The target was the ubiquitin-like domain-containing protein from Emiliania huxleyi.

Target sequence: MADEAKPEVNKINVRVKNQGGEEIHFALKSTTKLSKMMQAYADRQGQPVDSFRFVFDGERLNPDHTVDDAGLEDQDSIDAFQEQVGGHADKERAAPSFGK

Starting nanobody, numbered sequentially along its chain: QVQLVESGGGLVQAGGSLRLSCAASGSTFGIAAMGWYRQAPGKQRELVAVIDDDGDTNYADSVEGRSTISSDNAKNTVYLQLSSLKPEDTAVYYCNAAKPYGNYPDVYIVYWGQGTQVTVSS

Here is the predicted structure of the unmutated complex.
């Protein structure tokens, strides 16, 4: 019942912003795997997690890294880009369209 | 789906006191913690105080001994009593609330209020 790892006491606040400027704010421990946050974000958007690319400081975040591995600090912002509708990697559909 | 409304800000003389309030409404069941942050012009938003649903608190060093956070869980409201105010305490004060999200351990969704201005004149 008592949870000694309180969300706001022992966690950092990060924001995940989509292309439309909407933000979801999370509180995460430094040891939380990013896949947990990514899955929560995708579930709240009603979309599969693999339909999103998460970018911090110009680099794609690795879902197997922790908050600390990624160098995230309190109040940092993560950009979420939705891959194109259709579930493909964004370049693969274009390649067939170019007459390969 | 949680709305937070801060109140109680304003202009106050150095050495004075203010009580800030933050009322949560909407889908408030399961809020695990509420807290206060502040942001002065040109600075990053910083923690002031946080209280969890067990009543455990944490305070930033800059306000320790001059602030008290408390909650009225029946009203989903958290309060921040600031005393011995200094011009350096001038900032927009933001309330937040954290809720667990689904079955994702250690992931909390955080909601923020729009802030209330506190201005401390010398």

Every structure and binding outcome described here came from computational prediction, and none was measured.

## Trial 1: Valine 107

The first mutation changed valine 107 to tryptophan in the binder's CDR3 loop. Val107 had nestled against the target's Phe26, Leu28 and Lys36. The modelled interaction became much weaker, and the nanobody could no longer be placed reliably. Tryptophan's double ring was probably too large for a spot that suited a small, branched side chain.

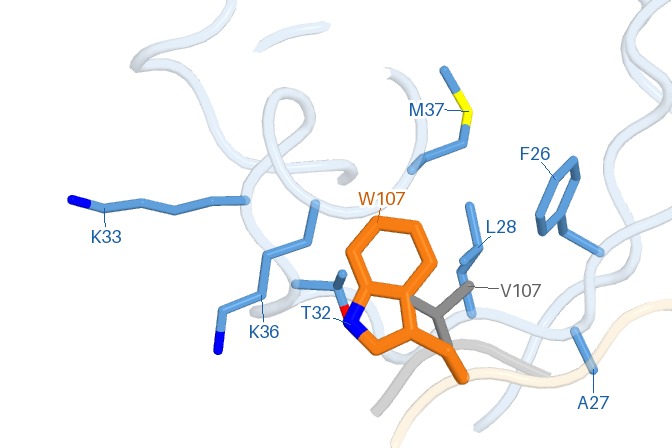
Valine 107 to tryptophan, with the old side chain in gray, the new one in orange and target residues, including Phe26, Leu28 and Lys36, in blue. Throughout, dashed lines are the polar contacts of just the one model drawn; the text counts only contacts that most of the models share.

## Trial 2: Tyrosine 101

Next came tyrosine 101 to arginine, also in CDR3. Tyr101 had lain against Ala40, Asp43 and Arg44 on a target helix, hydrogen bonding to the Arg44 backbone. This mutation greatly weakened the modelled interaction and left the binding arrangement uncertain. Arginine might have paired with Asp43, but it lacked the aromatic ring and may have been repelled by Arg44.

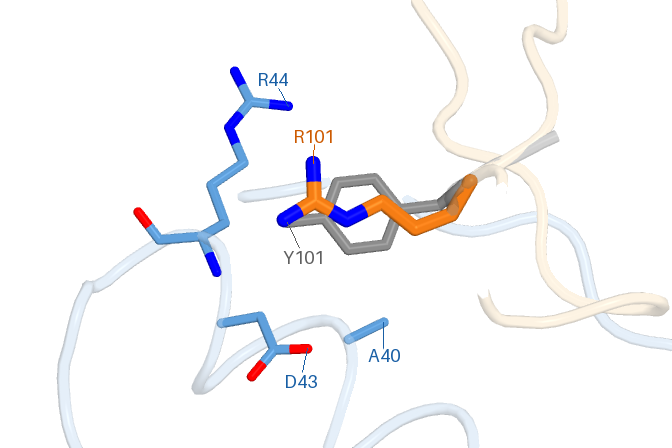
Tyrosine 101 to arginine beside the target's Ala40, Asp43 and Arg44.

## Trial 3: Valine 110

This trial changed valine 110 to phenylalanine. In CDR3, Val110 had run alongside a target strand, touching His25, Phe26 and Ala27 and sharing a backbone hydrogen bond with His25. The modelled interaction came out far weaker, with no dependable structure for the complex. Backbone pairing needs two chains close together, and a bulky ring may have pried them apart.

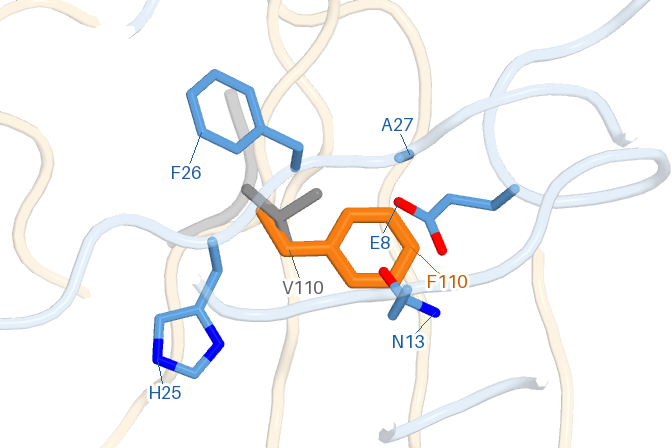
Valine 110 to phenylalanine, laid onto the earlier design's pose, near the target's His25, Phe26 and Ala27.

## Trial 4: Aspartate 56

In CDR2, aspartate 56 was mutated to serine. Asp56 had formed a salt bridge with the target's Lys6 while sitting near the like-charged Glu4. The strength of the modelled interaction hardly changed, so the starting design remained the running best. Ser56 made no lasting contact, and the nanobody shifted on the target. Losing an attraction and a repulsion together may have evened out.

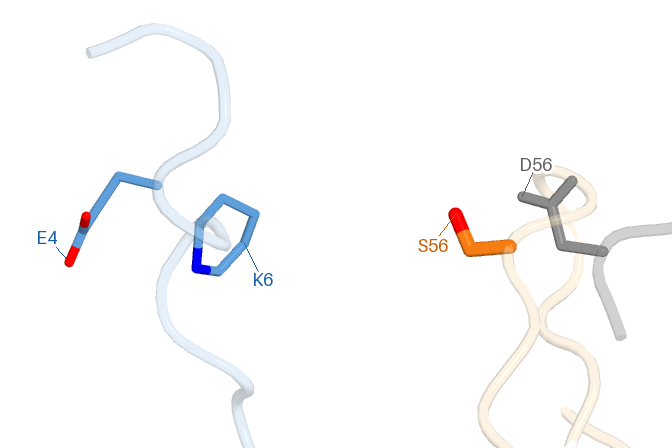
Aspartate 56 to serine with the target's Glu4 and Lys6.

## Trial 5: Positions 54, 106 and 107

Three mutations came together: aspartate 54 to histidine in CDR2, and aspartate 106 to leucine and valine 107 to leucine in CDR3. Asp54 had no regular partner, Asp106 only grazed the target, and Val107 met the target's Phe26, Leu28 and Lys36. The modelled interaction weakened sharply, and the prediction settled on no trustworthy arrangement. Crowding at 107 would fit the first trial, but either of the other mutations could have contributed.

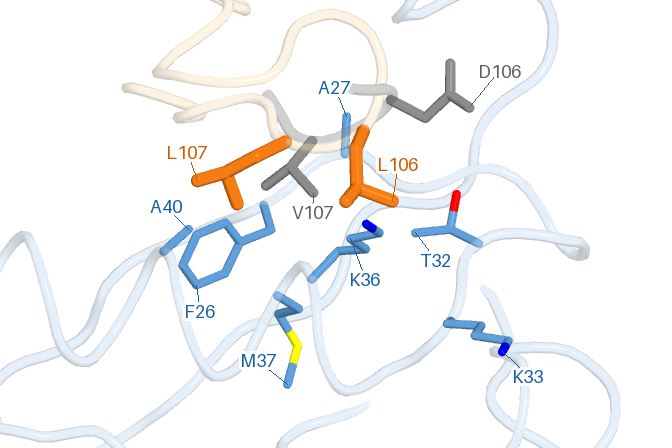
Valine 107 to leucine and aspartate 106 to leucine, laid onto the earlier design's pose, near the target's Phe26, Thr32 and Lys36.

## Trial 6: Valine 110

Valine 110 was changed to glutamate, at the point where CDR3 paired with the target's strand from His25 to Ala27. The result was a much weaker modelled interaction, without a reliable placement. Glutamate is longer than valine, and its charge was probably costly to shield from water between the chains.

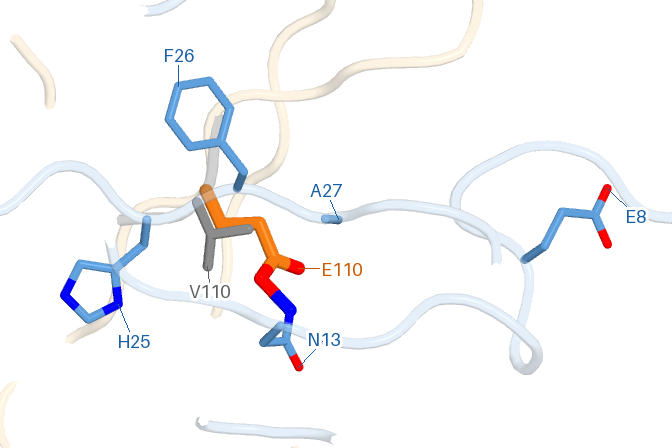
Valine 110 to glutamate among the target's Glu8, Asn13, His25 and Ala27.

## Trial 7: Tyrosine 104

This trial changed tyrosine 104 to glycine in CDR3. Tyr104 had covered Gln39, Ala40 and Asp43 on the target helix and hydrogen bonded to Asp43. The modelled interaction grew much stronger, and the variant became the running best.

Gly104 had no consistent contact of its own. The binder's Tyr101, however, left the target's Arg44, reached Gln39 and took over the hydrogen bond to Asp43, while the binder's Ala98 met the target's Pro7. The two tyrosines may have been competing for one patch of helix, and glycine's flexibility may also have helped the loop settle.

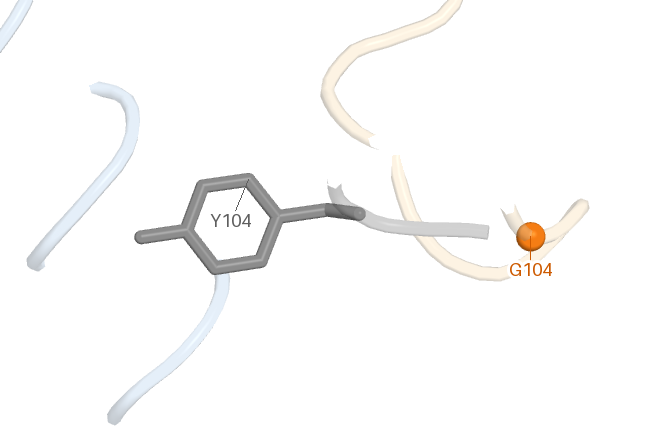
Tyrosine 104 to glycine, with the old binder laid onto the new pose and no target residue near enough to draw.

## Trial 8: Proline 105

With Gly104 carried forward, its neighbour proline 105 was mutated to glutamate. Pro105 had only brushed the target's Glu4, Lys11 and Lys29. The modelled interaction stayed about as strong, and the mutation was not kept. Glu105 skimmed the two lysines without forming a salt bridge, which may be why its charge added nothing.

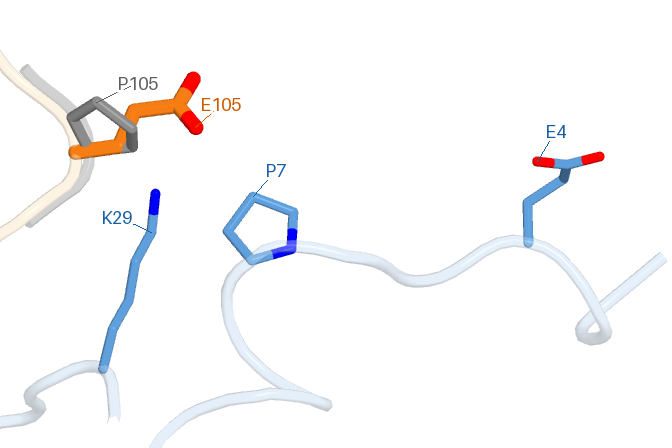
Proline 105 to glutamate near the target's Glu4, Pro7 and Lys29.

## Trial 9: Tyrosine 101

The next mutation was tyrosine 101 to glutamine. Tyr101 now rested on the target's Gln39, Ala40 and Asp43, with a hydrogen bond to Asp43. A far weaker modelled interaction followed. Gln101 touched only Ala40, and the binder's Ala98 lost the target's Pro7. Since neither glutamine nor arginine could stand in, the broad ring with its hydroxyl tip seemed to be what suited this helix.

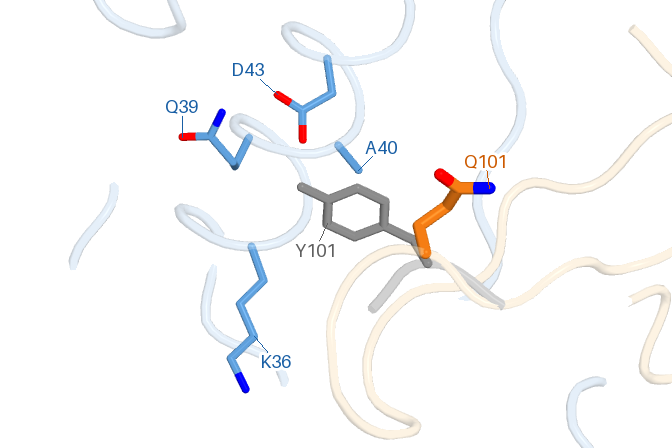
Tyrosine 101 to glutamine facing the target's Gln39, Ala40 and Asp43.

## Trial 10: Tyrosine 108

In CDR3, tyrosine 108 was changed to phenylalanine. Tyr108 had touched the target's Pro7 and Lys11, hydrogen bonded to the Ala5 backbone, and paired its own backbone with Ala27. The modelled interaction strengthened, so Phe108 joined Gly104 in the running best.

Phe108 gave up the bond to Ala5, kept the other contacts and added the target's Lys6. A hydroxyl must shed water to bond at an interface, so this one may have earned little, and the plain ring perhaps fitted more snugly.

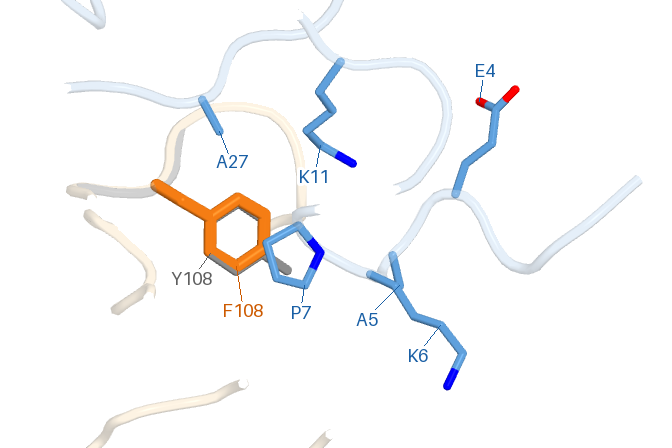
Tyrosine 108 to phenylalanine among the target's Ala5, Lys6, Pro7, Lys11 and Ala27.

## Trial 11: Positions 50, 52 and 107

This trial combined valine 50 to threonine and aspartate 52 to glutamate in CDR2 with valine 107 to aspartate. On the target, Val50 had touched Glu8, Asp52 had formed a salt bridge with Lys6, and Val107 had met Phe26, Leu28 and Lys36. The modelled interaction became far weaker, and no credible complex emerged. A charge against the greasy Phe26 and Leu28 was the likeliest cause, though it was not tested alone.

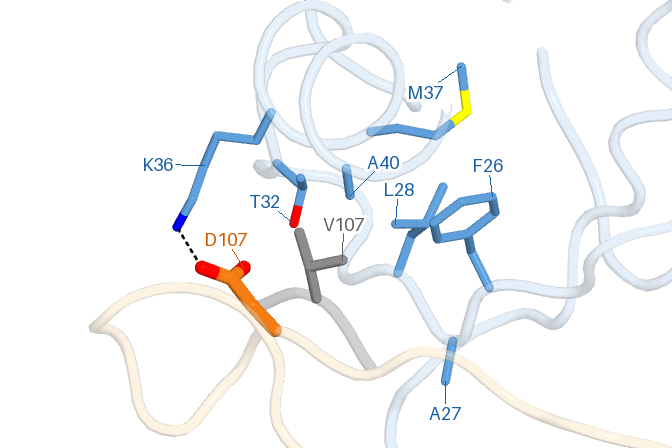
Valine 107 to aspartate beside the target's Phe26, Leu28 and Lys36.

## Trial 12: Positions 50, 104 and 105

The mutations were valine 50 to alanine, glycine 104 to tyrosine and proline 105 to arginine. Val50 had contacted the target's Glu8, Gly104 had no steady partner, and Pro105 by now leaned on the target's Ala5. Together they weakened the modelled interaction.

Ala50 fell out of contact, Tyr104 lay against the target's Lys36, and Arg105 only grazed its Lys11 and Lys29. The binder's Asp106 lost its contact with Lys36, as did Phe108 with the target's Lys6. The larger side chains may have disturbed CDR3, but their effects could not be separated from that of Ala50.

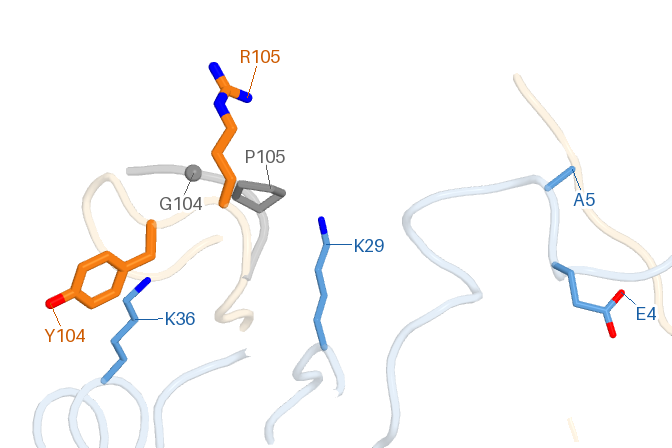
Proline 105 to arginine and glycine 104 to tyrosine near the target's Ala5, Lys29 and Lys36.

## Trial 13: Glycine 104

Glycine 104, which made no regular target contact, was then mutated to tyrosine on its own. The modelled interaction turned much weaker. Tyr104 returned to the target's Gln39, Ala40 and Asp43, the nanobody shifted, and its Tyr101 went back to the target's Arg44. The binder's Ala33 and Ala98 both lost the target's Pro7. This largely mirrored trial 7, suggesting that a ring here gained contacts at the expense of the overall fit.

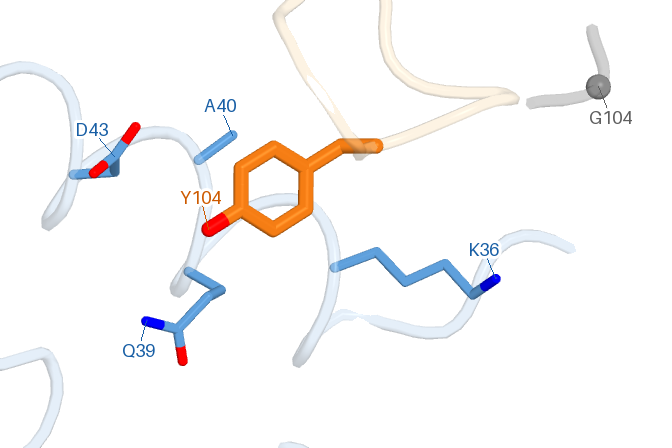
Glycine 104 to tyrosine, with the old binder laid onto the new pose, beside the target's Gln39, Ala40 and Asp43.

## Trial 14: Aspartate 52

Back in CDR2, aspartate 52 was changed to tryptophan. Asp52 had held a salt bridge to the target's Lys6. The modelled interaction was weaker than in the running best. Trp52 made only glancing contact with the target's Glu8 and Val9, and the binder's Phe108 also lost Lys6. The small acid had probably helped position that lysine, which a large neutral ring could not do as well.

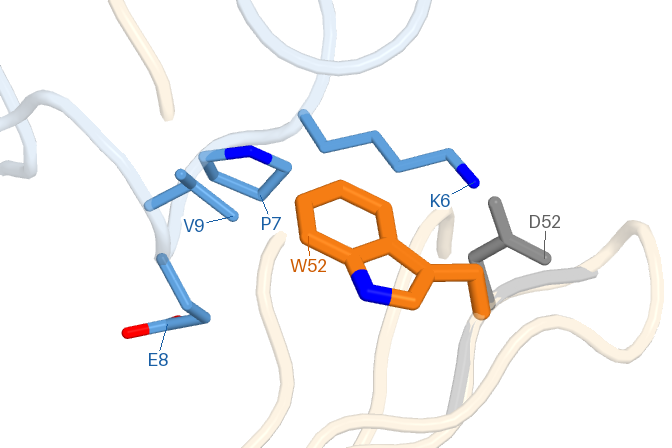
Aspartate 52 to tryptophan along the target's Lys6, Pro7, Glu8 and Val9.

## Trial 15: Positions 50, 56 and 105

Here valine 50 to alanine came with aspartate 56 to glutamate and proline 105 to arginine. The old residues had contacted the target's Glu8, Lys6 and Ala5, respectively, Asp56 through a salt bridge. The combination made the modelled interaction weaker.

Neither Ala50 nor Glu56 held a contact, Arg105 merely brushed the target's Lys11 and Lys29, and the binder's Ala33 and Ala98 lost the target's Pro7. As in trial 12, a positive charge near two lysines might have been unfavorable, though Arg105 was never tried alone.

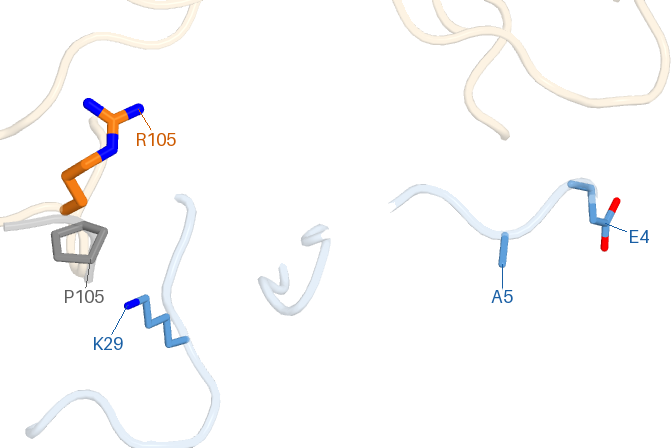
Proline 105 to arginine with the target's Glu4, Ala5 and Lys29.

## Trial 16: Aspartate 56

This trial made just one of those mutations, aspartate 56 to glutamate, lengthening an acid paired with the target's Lys6. The modelled interaction was essentially unchanged, and the running best stood. Glu56 kept the salt bridge but came near the target's negatively charged Asp3. Either acid appeared to serve about equally well.

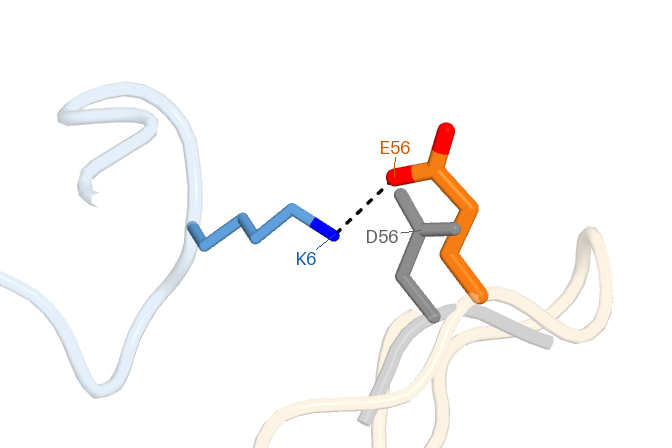
Aspartate 56 to glutamate next to the target's Lys6.

## Trial 17: Positions 108, 109 and 110

Three adjacent CDR3 residues changed: phenylalanine 108 to lysine, isoleucine 109 to leucine and valine 110 to asparagine. On the target, Phe108 had touched Lys6, Pro7 and Lys11, Ile109 had touched Phe26 and Arg44, and Val110 had lined His25 to Ala27. The modelled interaction weakened greatly, leaving the nanobody's position in doubt.

Lys108 may have been repelled by the target's lysines. Isoleucine and valine also branch next to the backbone, which favors a strand shape, so replacing both could have loosened the pairing. The trial could not distinguish these explanations.

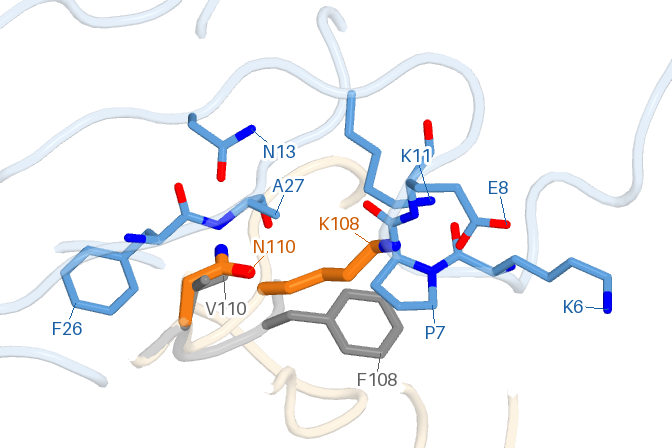
Phenylalanine 108 to lysine and valine 110 to asparagine, laid onto the earlier design's pose, near the target's Lys6, Lys11, Asn13 and Ala27.

## Trial 18: Positions 50, 56 and 110

This trial joined valine 50 to alanine, aspartate 56 to glutamate and valine 110 to threonine. Val50 had touched the target's Glu8, Asp56 had paired with its Lys6, and Val110 had lain along its His25 to Ala27. The modelled interaction got stronger, and all three mutations entered the running best.

Ala50 and Glu56 kept their predecessors' partners. Thr110 preserved the backbone bond to His25 and the contact with Ala27, and added a hydrogen bond to the target's Asn13. In the binder's framework, Leu47 reached Glu8 and Trp112 reached Asn13.

Threonine has nearly valine's shape but carries a hydroxyl, making it a plausible source of the gain, especially as the other two mutations had appeared in a weaker model in trial 15. It was not tested alone, however, so the credit belonged to the combination.

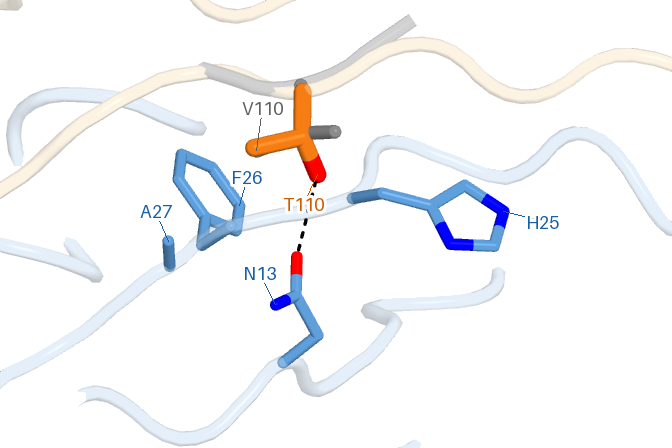
Valine 110 to threonine beside the target's Asn13, His25, Phe26 and Ala27.

## Trial 19: Glutamate 56

Glutamate 56, which formed a salt bridge with the target's Lys6, was mutated to isoleucine. The modelled interaction held roughly level, and Glu56 was retained. Ile56 only skimmed Lys6. As with serine earlier, losing this salt bridge cost little, perhaps because the binder's Asp52 could engage the same lysine.

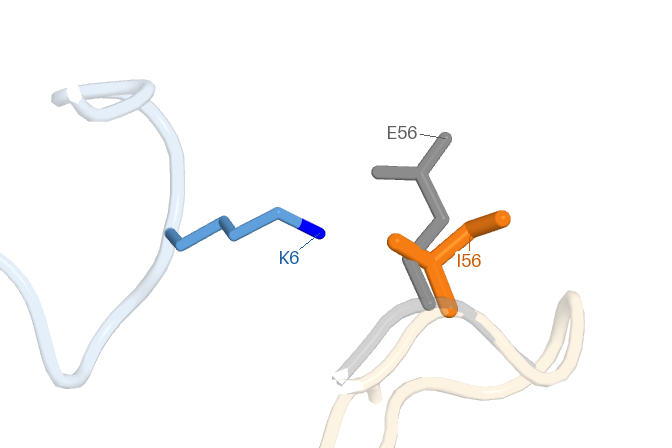
Glutamate 56 to isoleucine near the target's Lys6.

## The overall best design

The best design came from trial 18, and its modelled interaction was much stronger than that of the starting nanobody, with a confidently predicted interface. It carried valine 50 to alanine, aspartate 56 to glutamate, tyrosine 104 to glycine, tyrosine 108 to phenylalanine and valine 110 to threonine.

Final sequence: QVQLVESGGGLVQAGGSLRLSCAASGSTFGIAAMGWYRQAPGKQRELVAAIDDDGETNYADSVEGRSTISSDNAKNTVYLQLSSLKPEDTAVYYCNAAKPYGNGPDVFITYWGQGTQVTVSS

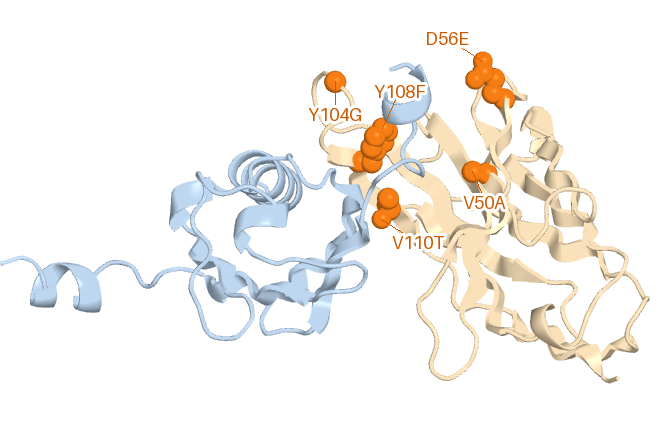
The whole final complex, with the target in pale blue, the binder in pale orange and the side chains that differ from the start as orange spheres.

## What the target wanted from a binder

The predictions favored a CDR3 that paired its backbone with the target's strand at His25 and Ala27. Along that stretch of the binder, they preferred a compact hydrophobic valine at 107, phenylalanine over tyrosine at 108, and a small branched residue at 110, either valine or, in the best combination, threonine. Ile109 touched both the strand and the helix but was never varied alone.

Against the target's helix, the predictions favored a single tyrosine at binder position 101, with glycine at 104 apparently leaving it room. In CDR2, they preferred aspartate to tryptophan at 52, opposite the target's Lys6, whereas position 56 accepted acidic, polar and hydrophobic side chains alike.

They argued against bulk at 107 or 110, negative charge at 110 and probably at 107, replacing the ring at 101, and restoring the tyrosine at 104. Positive charge at 105 or 108, near the target's lysines, also looked unfavorable, although that evidence came only from combined mutations.